Side-chain changes in a nanobody against a SnoaL-like protein

The target is a bacterial protein containing a SnoaL-like domain, and the binder is a nanobody of 123 residues.

Target sequence: MNEHTPAAVAAAYFEALASGDVPTAMAQLSPQVVWHQPGANRFSGEHAGVEGVGALLGGMMEASNGSFQLAVTGPAMVNGELVAVPVRFSGTNADASMDMAGVDLLTVRDGKIAAVHLFSADGAAEDAFWGRV

Starting nanobody: EVQLVESGGGLVQPGGSLRLSCAASGFSISDYSMSWVRQAPGKGLEWIGTIFRGGNTAYNPSLKSLVTISRDNSKNTLYLQMNSLRAEDTATYYCAAVKYYYDDGKLVYIEYWGQGTTVTVSS

A model of the two together, with the target as the first chain:
Amino acid sequence: MNEHTPAAVAAAYFEALASGDVPTAMAQLSPQVVWHQPGANRFSGEHAGVEGVGALLGGMMEASNGSFQLAVTGPAMVNGELVAVPVRFSGTNADASMDMAGVDLLTVRDGKIAAVHLFSADGAAEDAFWGRV
Amino acid sequence: EVQLVESGGGLVQPGGSLRLSCAASGFSISDYSMSWVRQAPGKGLEWIGTIFRGGNTAYNPSLKSLVTISRDNSKNTLYLQMNSLRAEDTATYYCAAVKYYYDDGKLVYIEYWGQGTTVTVSS
Repeated sequence: MNEHTPAAVAAAYFEALASGDVPTAMAQLSPQVVWHQPGANRFSGEHAGVEGVGALLGGMMEASNGSFQLAVTGPAMVNGELVAVPVRFSGTNADASMDMAGVDLLTVRDGKIAAVHLFSADGAAEDAFWGRV
Repeated sequence: EVQLVESGGGLVQPGGSLRLSCAASGFSISDYSMSWVRQAPGKGLEWIGTIFRGGNTAYNPSLKSLVTISRDNSKNTLYLQMNSLRAEDTATYYCAAVKYYYDDGKLVYIEYWGQGTTVTVSS
């Protein structure tokens, strides 16, 4: 597989995260990446740049006391520059738990992830878990 | 002044055990996520594990069976217990503290690092 195709870039990203290889996962991001979290919670909105995405991931781990998990649940689905990746994510905190299906929609340009939009199956539960705003 | 000072490194035989300490001053470790990270000679940084503010731990999957992270908030000290040490565990071991917060609506973080303690595993 050409390592610069949208499917190959998405695979490299999620495989690195699954093995705990954060530097390799972050290497798949464009320096101009924007990560879009859905809903109306404390993490909702845009997180820009590699540092912003790193802060998002670290902040979610911190808020979940290390319990946050995300797993790929099916094949990546490609349409041009876009890759839809089915996921399941979960976490627990002192007040609540969540466990739901979602989709990460990646935009891949020039062999790097330029944008990610998370779609969550239960936005109300996700907002309650992270803290409604 | 914020400081993290690692100690307990040294020479150990293969199969041995070692406990490293990281004493913090200038801040309370209970307010931070605390991590251990190592760097073998000529290699990049390798995350070992993190203890979060709520007390849960997460570990690098390849090291999970060999290490245990703990803390004593009353002594403001983080610990790393390492067992069944191998030559490939030879490295400089660092502790780090991270706190996340919002600055004008943007999620950011502050990060402190120690200077490291060296562990050599050799017969």

The site centres on a helical stretch of the target that includes E51, A55, G58, G59, M61 and E62, flanked by loop residues R42, F43, N65 and G66. At the start, binder S33 in CDR1 and R53 in CDR2 make polar contacts with target E62. Other CDR2 residues gather around target N65, while CDR3 lies along the helix and reaches target R42 and F43.

Numbering is sequential along each chain and follows no antibody scheme. Every structure and binding effect described here is computed, not measured. Each mutant is compared with the template, the best design so far.

1. After S33H+R53K, the predicted affinity for the target is much lower. In the template, binder S33 hydrogen-bonds to target E62, and binder R53 lies against the same glutamate and forms a salt bridge with it. The mutant cannot be placed reliably, so its contacts are unknown. A bulkier histidine and a shorter lysine may fit poorly around the carboxylate, but either change could be responsible.

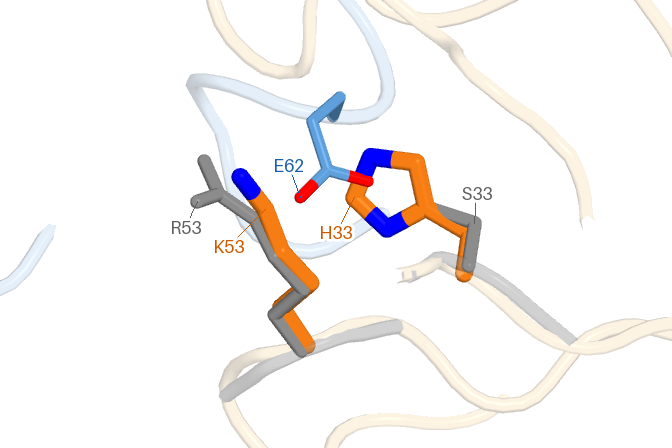
Binder S33H+R53K laid onto the template's pose near target E62, with old side chains gray, new ones orange and the target blue. The close-ups each come from a single predicted structure, whose polar contacts are dashed; some don't hold up in repeat predictions, and the text doesn't count them.

2. The binder with S33N+Y102W is expected to bind far less avidly than the template. Both original side chains make hydrogen bonds, binder S33 to target E62 and binder Y102 to the backbone of target R42. No dependable arrangement emerges for the mutant. Each change replaces a hydroxyl-bearing residue with a larger one, which plausibly upsets the geometry of those bonds.

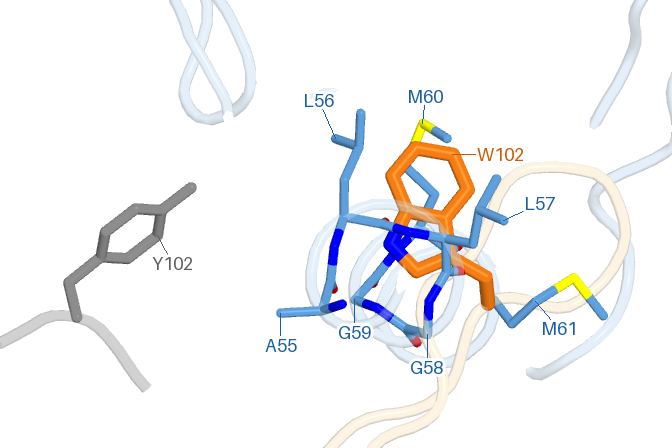
Binder Y102W laid onto the template's pose, with the target stretch from A55 to M61.

3. In the prediction, the F52H+N56F mutant engages the target much less strongly than the template does. Binder F52 rests against target M61, E62, N65 and G66, while binder N56 hydrogen-bonds to the side chain and backbone of target N65. The mutant's position is uncertain, but chemistry suggests possible costs: histidine offers a smaller, more polar ring, and phenylalanine cannot make an amide's hydrogen bonds.

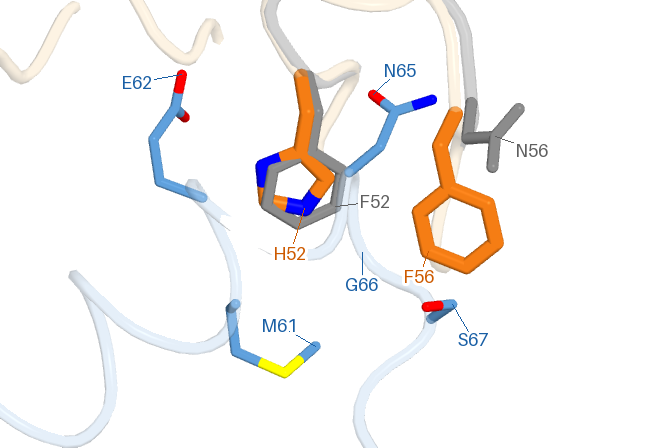
Binder F52H+N56F laid onto the template's pose, beside target M61, E62, N65 and G66.

4. With Y102R+K106P, predicted target binding is greatly diminished. Binder Y102 bonds to the backbone of target R42 in the template, whereas binder K106 has no lasting contact. The mutant finds no convincing placement. An arginine might be repelled by target R42, and a proline might bend CDR3 away from a useful shape.

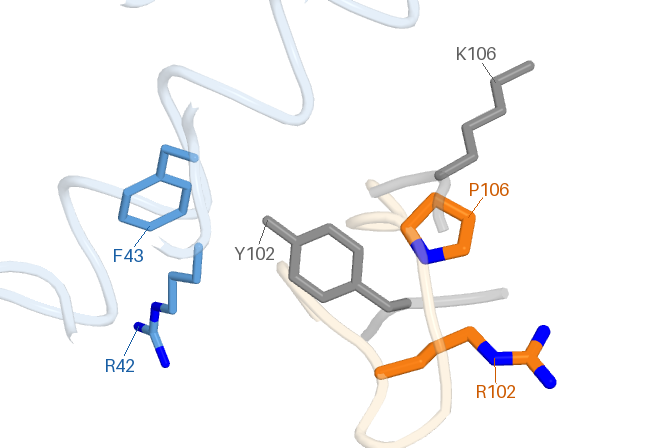
Binder Y102R+K106P with target R42 and F43.

5. The V98T+Y102D mutant is a keeper, predicted to bind far better, and becomes the template. Binder V98 has no steady contact, while its replacement T98 grazes target E62. At position 102, tyrosine's bond to the backbone of target R42 gives way to a bond from the aspartate's own backbone to R42. A negative charge may also suit that arginine's neighbourhood. The interface shifts elsewhere too: binder Y101 settles against target F43 and G59, and binder Y100 leaves G59 but bonds through its backbone to target E62. Binder R53 loses both its packing and its salt bridge with E62. The gain may come from this reseating of CDR3, and neither change can take sole credit.

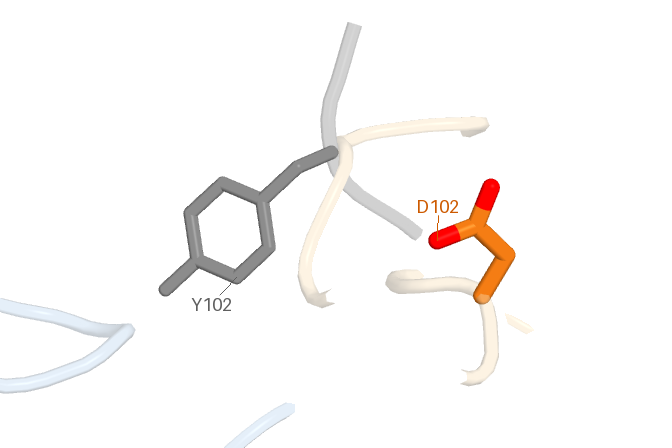
Binder Y102D, with the old binder laid onto the new pose and no target residue close enough to be drawn.

6. The G55L+Y100I mutant probably binds much less strongly, according to the computation. Binder G55 only brushes target N65, but binder Y100 covers target A55, G58 and E62. The mutant has no trustworthy placement. Alanine and glycine leave a flat patch on the helix that may favor a broad ring over isoleucine, and leucine could also strain the CDR2 turn.

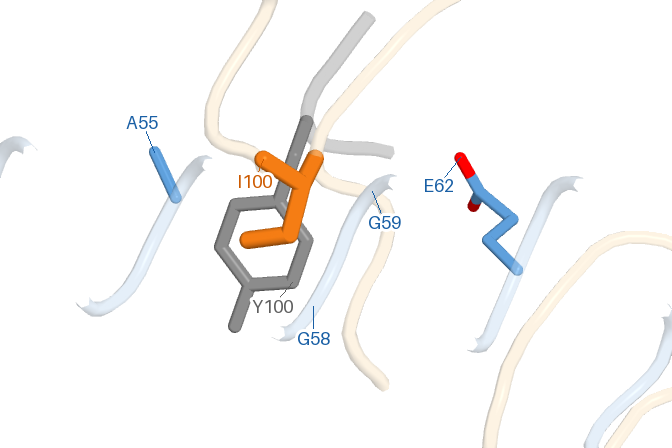
Binder Y100I with target A55, G58, G59 and E62.

7. After F52W+Y109N, the predicted affinity is about the same, and the template stays. Binder W52 lies against target M61, N65 and G66, just as phenylalanine does. Binder Y109 rests on target E51 and A55, whereas N109 hydrogen-bonds to E51. The backbone of binder Y101 also gains a bond to target E62. Both positions seem to accept an alternative that keeps a contact, although a gain at one could hide a loss at the other.

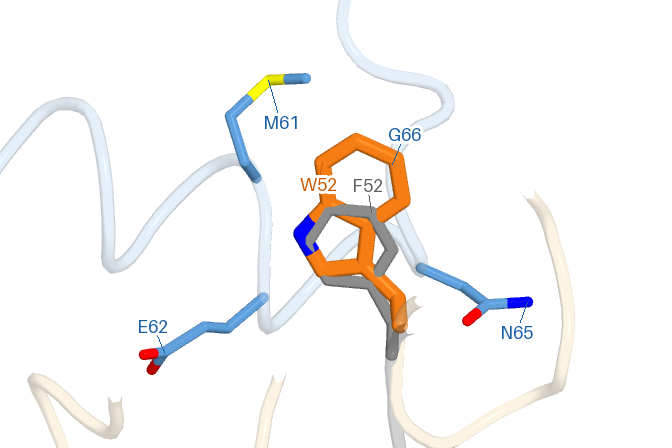
Binder F52W with target M61, E62, N65 and G66.

8. The binder with Y100E+G105D is expected to bind far less avidly than the template. The changes remove the ring of binder Y100 from the helix and add a side chain at binder G105, which lightly touches target R42. The new contacts cannot be assigned with confidence. Lost packing and repulsion between binder E100 and target E62 are reasonable explanations, though the aspartate may contribute.

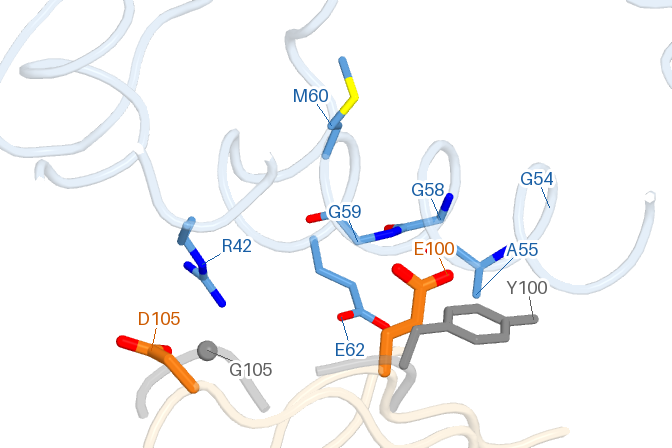
Binder Y100E+G105D laid onto the template's pose, with target residues including R42, A55, G58 and E62.

9. As modelled, the G55Q+T98V mutant engages the target much less strongly than the template does. Binder G55 and T98 make only glancing contact, with target N65 and E62 respectively, and the mutant's placement is unreliable. The contacts therefore do not explain the loss. Glycine may allow a tight CDR2 turn, or threonine may support the base of CDR3.

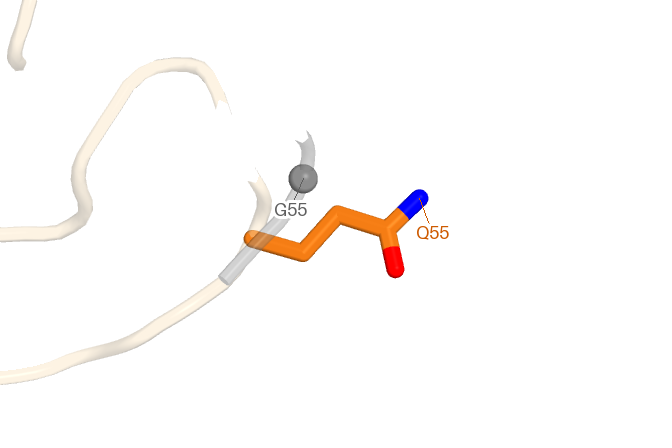
Binder G55Q, with no target residue near enough to be drawn.

10. With D31S+R53K, predicted target binding is roughly preserved, and the template is unchanged. Binder position 31 has no persistent contact with either side chain, and binder K53 skims target N65 as arginine does. R53K is also part of mutant 1, but there the arginine it replaces holds a salt bridge to target E62. This template lacks that bridge, which may be why lysine is tolerated here, unless S33H causes the earlier loss.

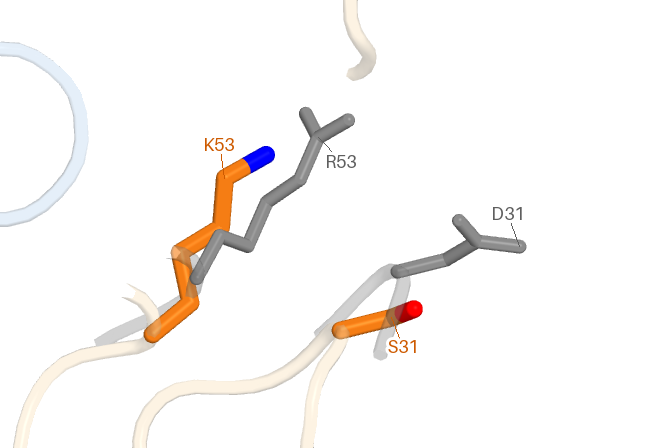
Binder D31S+R53K, with no target residue close enough to appear.

11. The R53S+G55A mutant is one to drop, as it is predicted to bind worse. Both template residues merely graze target N65. In the mutant, binder S53 bonds to target E62 through its side chain and backbone, and the backbones of binder A55 and N56 bond to target N65. Binder S33 also regains its bond to E62. However, binder Y100 loses its backbone bond to E62 as it returns to target G59, and binder Y109 leaves target E51. Extra hydrogen bonds need not help, perhaps because here they come at the expense of how CDR3 sits.

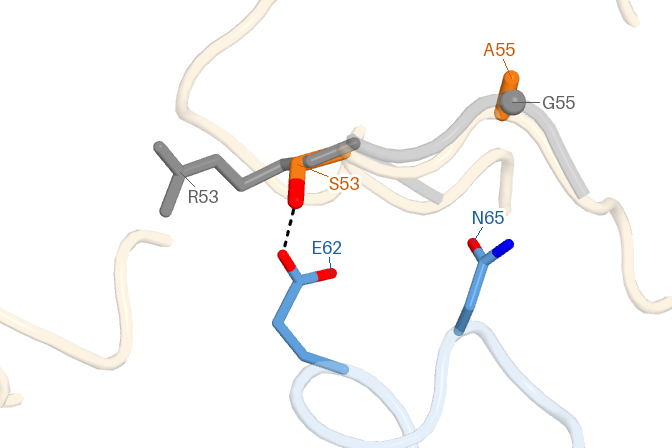
Binder R53S+G55A with target E62 and N65.

12. By prediction, the S33A+Y109P mutant probably binds much less strongly. Binder S33 touches target E62 only lightly, and binder Y109 lies against target E51 and A55. Neither replacement keeps a steady contact. The missing ring is the more visible loss, and proline may distort CDR3, but the serine hydroxyl could matter as well.

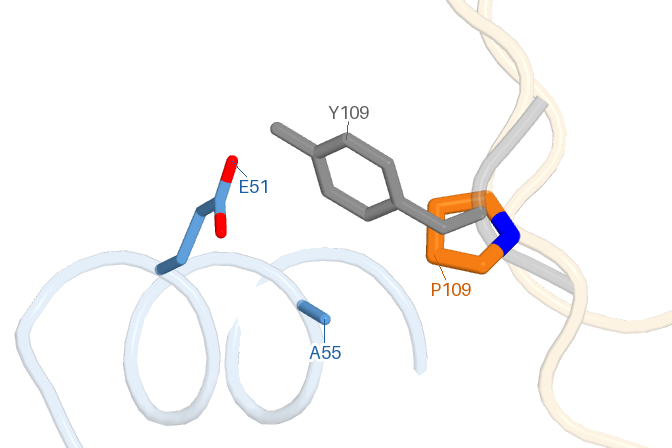
Binder Y109P with target E51 and A55.

13. After F52Y+A58N, the predicted affinity is higher, and this mutant becomes the template. Binder Y52 keeps the phenylalanine's packing against target M61, N65 and G66. Binder A58 has no lasting contact, whereas N58 hydrogen-bonds to the backbone of target G66. An amide suits an exposed loop backbone, and this bond comes with the other contacts intact. It is a plausible source of the gain, although the tyrosine may share the credit.

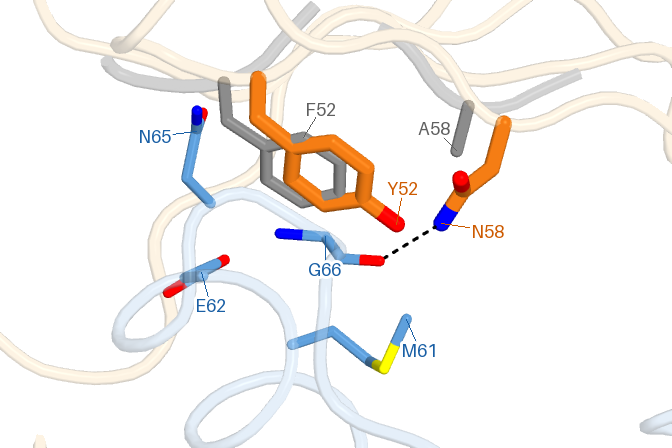
Binder F52Y+A58N with target M61, E62, N65 and G66.

14. The binder with Y100R+Y109F is expected to bind far less avidly than the template. Binder R100 keeps the tyrosine's contacts with target G58 and E62, including the backbone bond, and adds a salt bridge to E62, but it trades target A55 for G59. Binder F109 fails to hold the contacts that Y109 makes with target E51 and A55. Both positions thus let go of A55, and the salt bridge apparently cannot compensate for the lost aromatic packing.

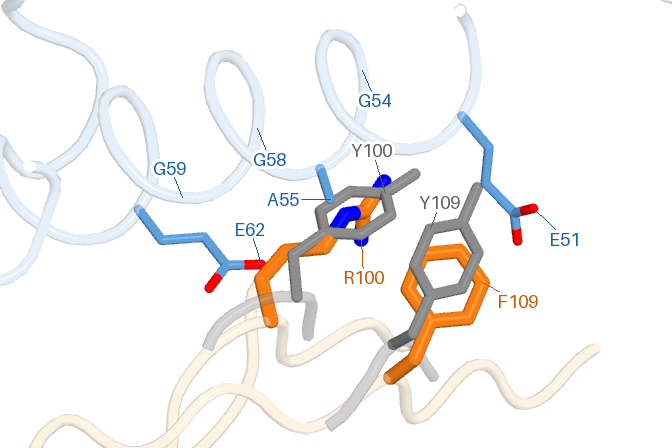
Binder Y100R+Y109F with target residues including E51, A55, G58, G59 and E62.

15. In the computation, the Y100V+Y101V mutant engages the target much less strongly than the template does. Binder V100 keeps the tyrosine's partners and adds target G59. Binder Y101 lies against target F43, A55 and G59, but V101 offers only a backbone bond to target E62. Binder Y109 also comes away from target E51 and A55. The valines seem too small to fill this surface, and the CDR3 rings may help position one another.

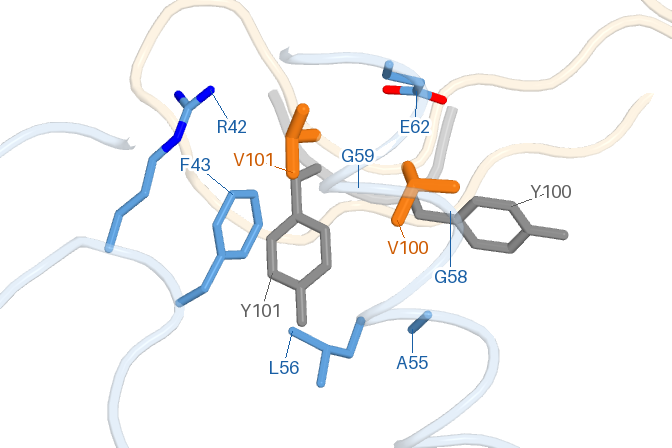
Binder Y100V+Y101V with target residues including F43, A55, G58, G59 and E62.

The best design overall is mutant 13, which carries F52Y+A58N+V98T+Y102D relative to the start. It is predicted to bind far better than the starting nanobody, and its interface is modelled with moderate confidence.

Final nanobody: EVQLVESGGGLVQPGGSLRLSCAASGFSISDYSMSWVRQAPGKGLEWIGTIYRGGNTNYNPSLKSLVTISRDNSKNTLYLQMNSLRAEDTATYYCAATKYYDDDGKLVYIEYWGQGTTVTVSS

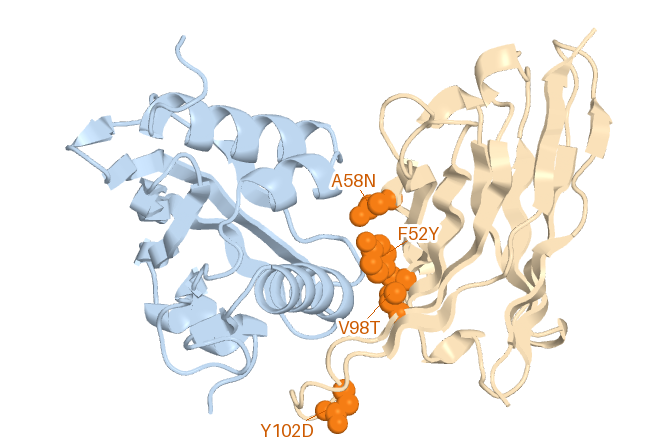
The whole final complex, with the target pale blue, the binder pale orange and the side chains that differ from the start as orange spheres.

Against this target, the predictions favor broad aromatic rings over the small residues of the helix. Binder Y100 covers target A55, G58 and E62, binder Y101 covers F43, A55 and G59, and binder Y109 covers E51 and A55. This arrangement appears with binder T98 and D102, which are best kept together. At the neighbouring target loop, the predictions favor a large aromatic residue at binder position 52 against M61, N65 and G66. They also favor amides at binder positions 56 and 58 for the loop's backbone, with the backbone of binder G54 bonding to target N65.

Since the changes come in pairs, the warnings for single positions are tentative. The predictions disfavor charged or branched aliphatic residues at binder position 100, a small residue at 101, prolines in CDR3, and replacements for binder S33 or G55. Above all, they disfavor gaining a hydrogen bond or salt bridge at the cost of the CDR3 rings' fit against the helix.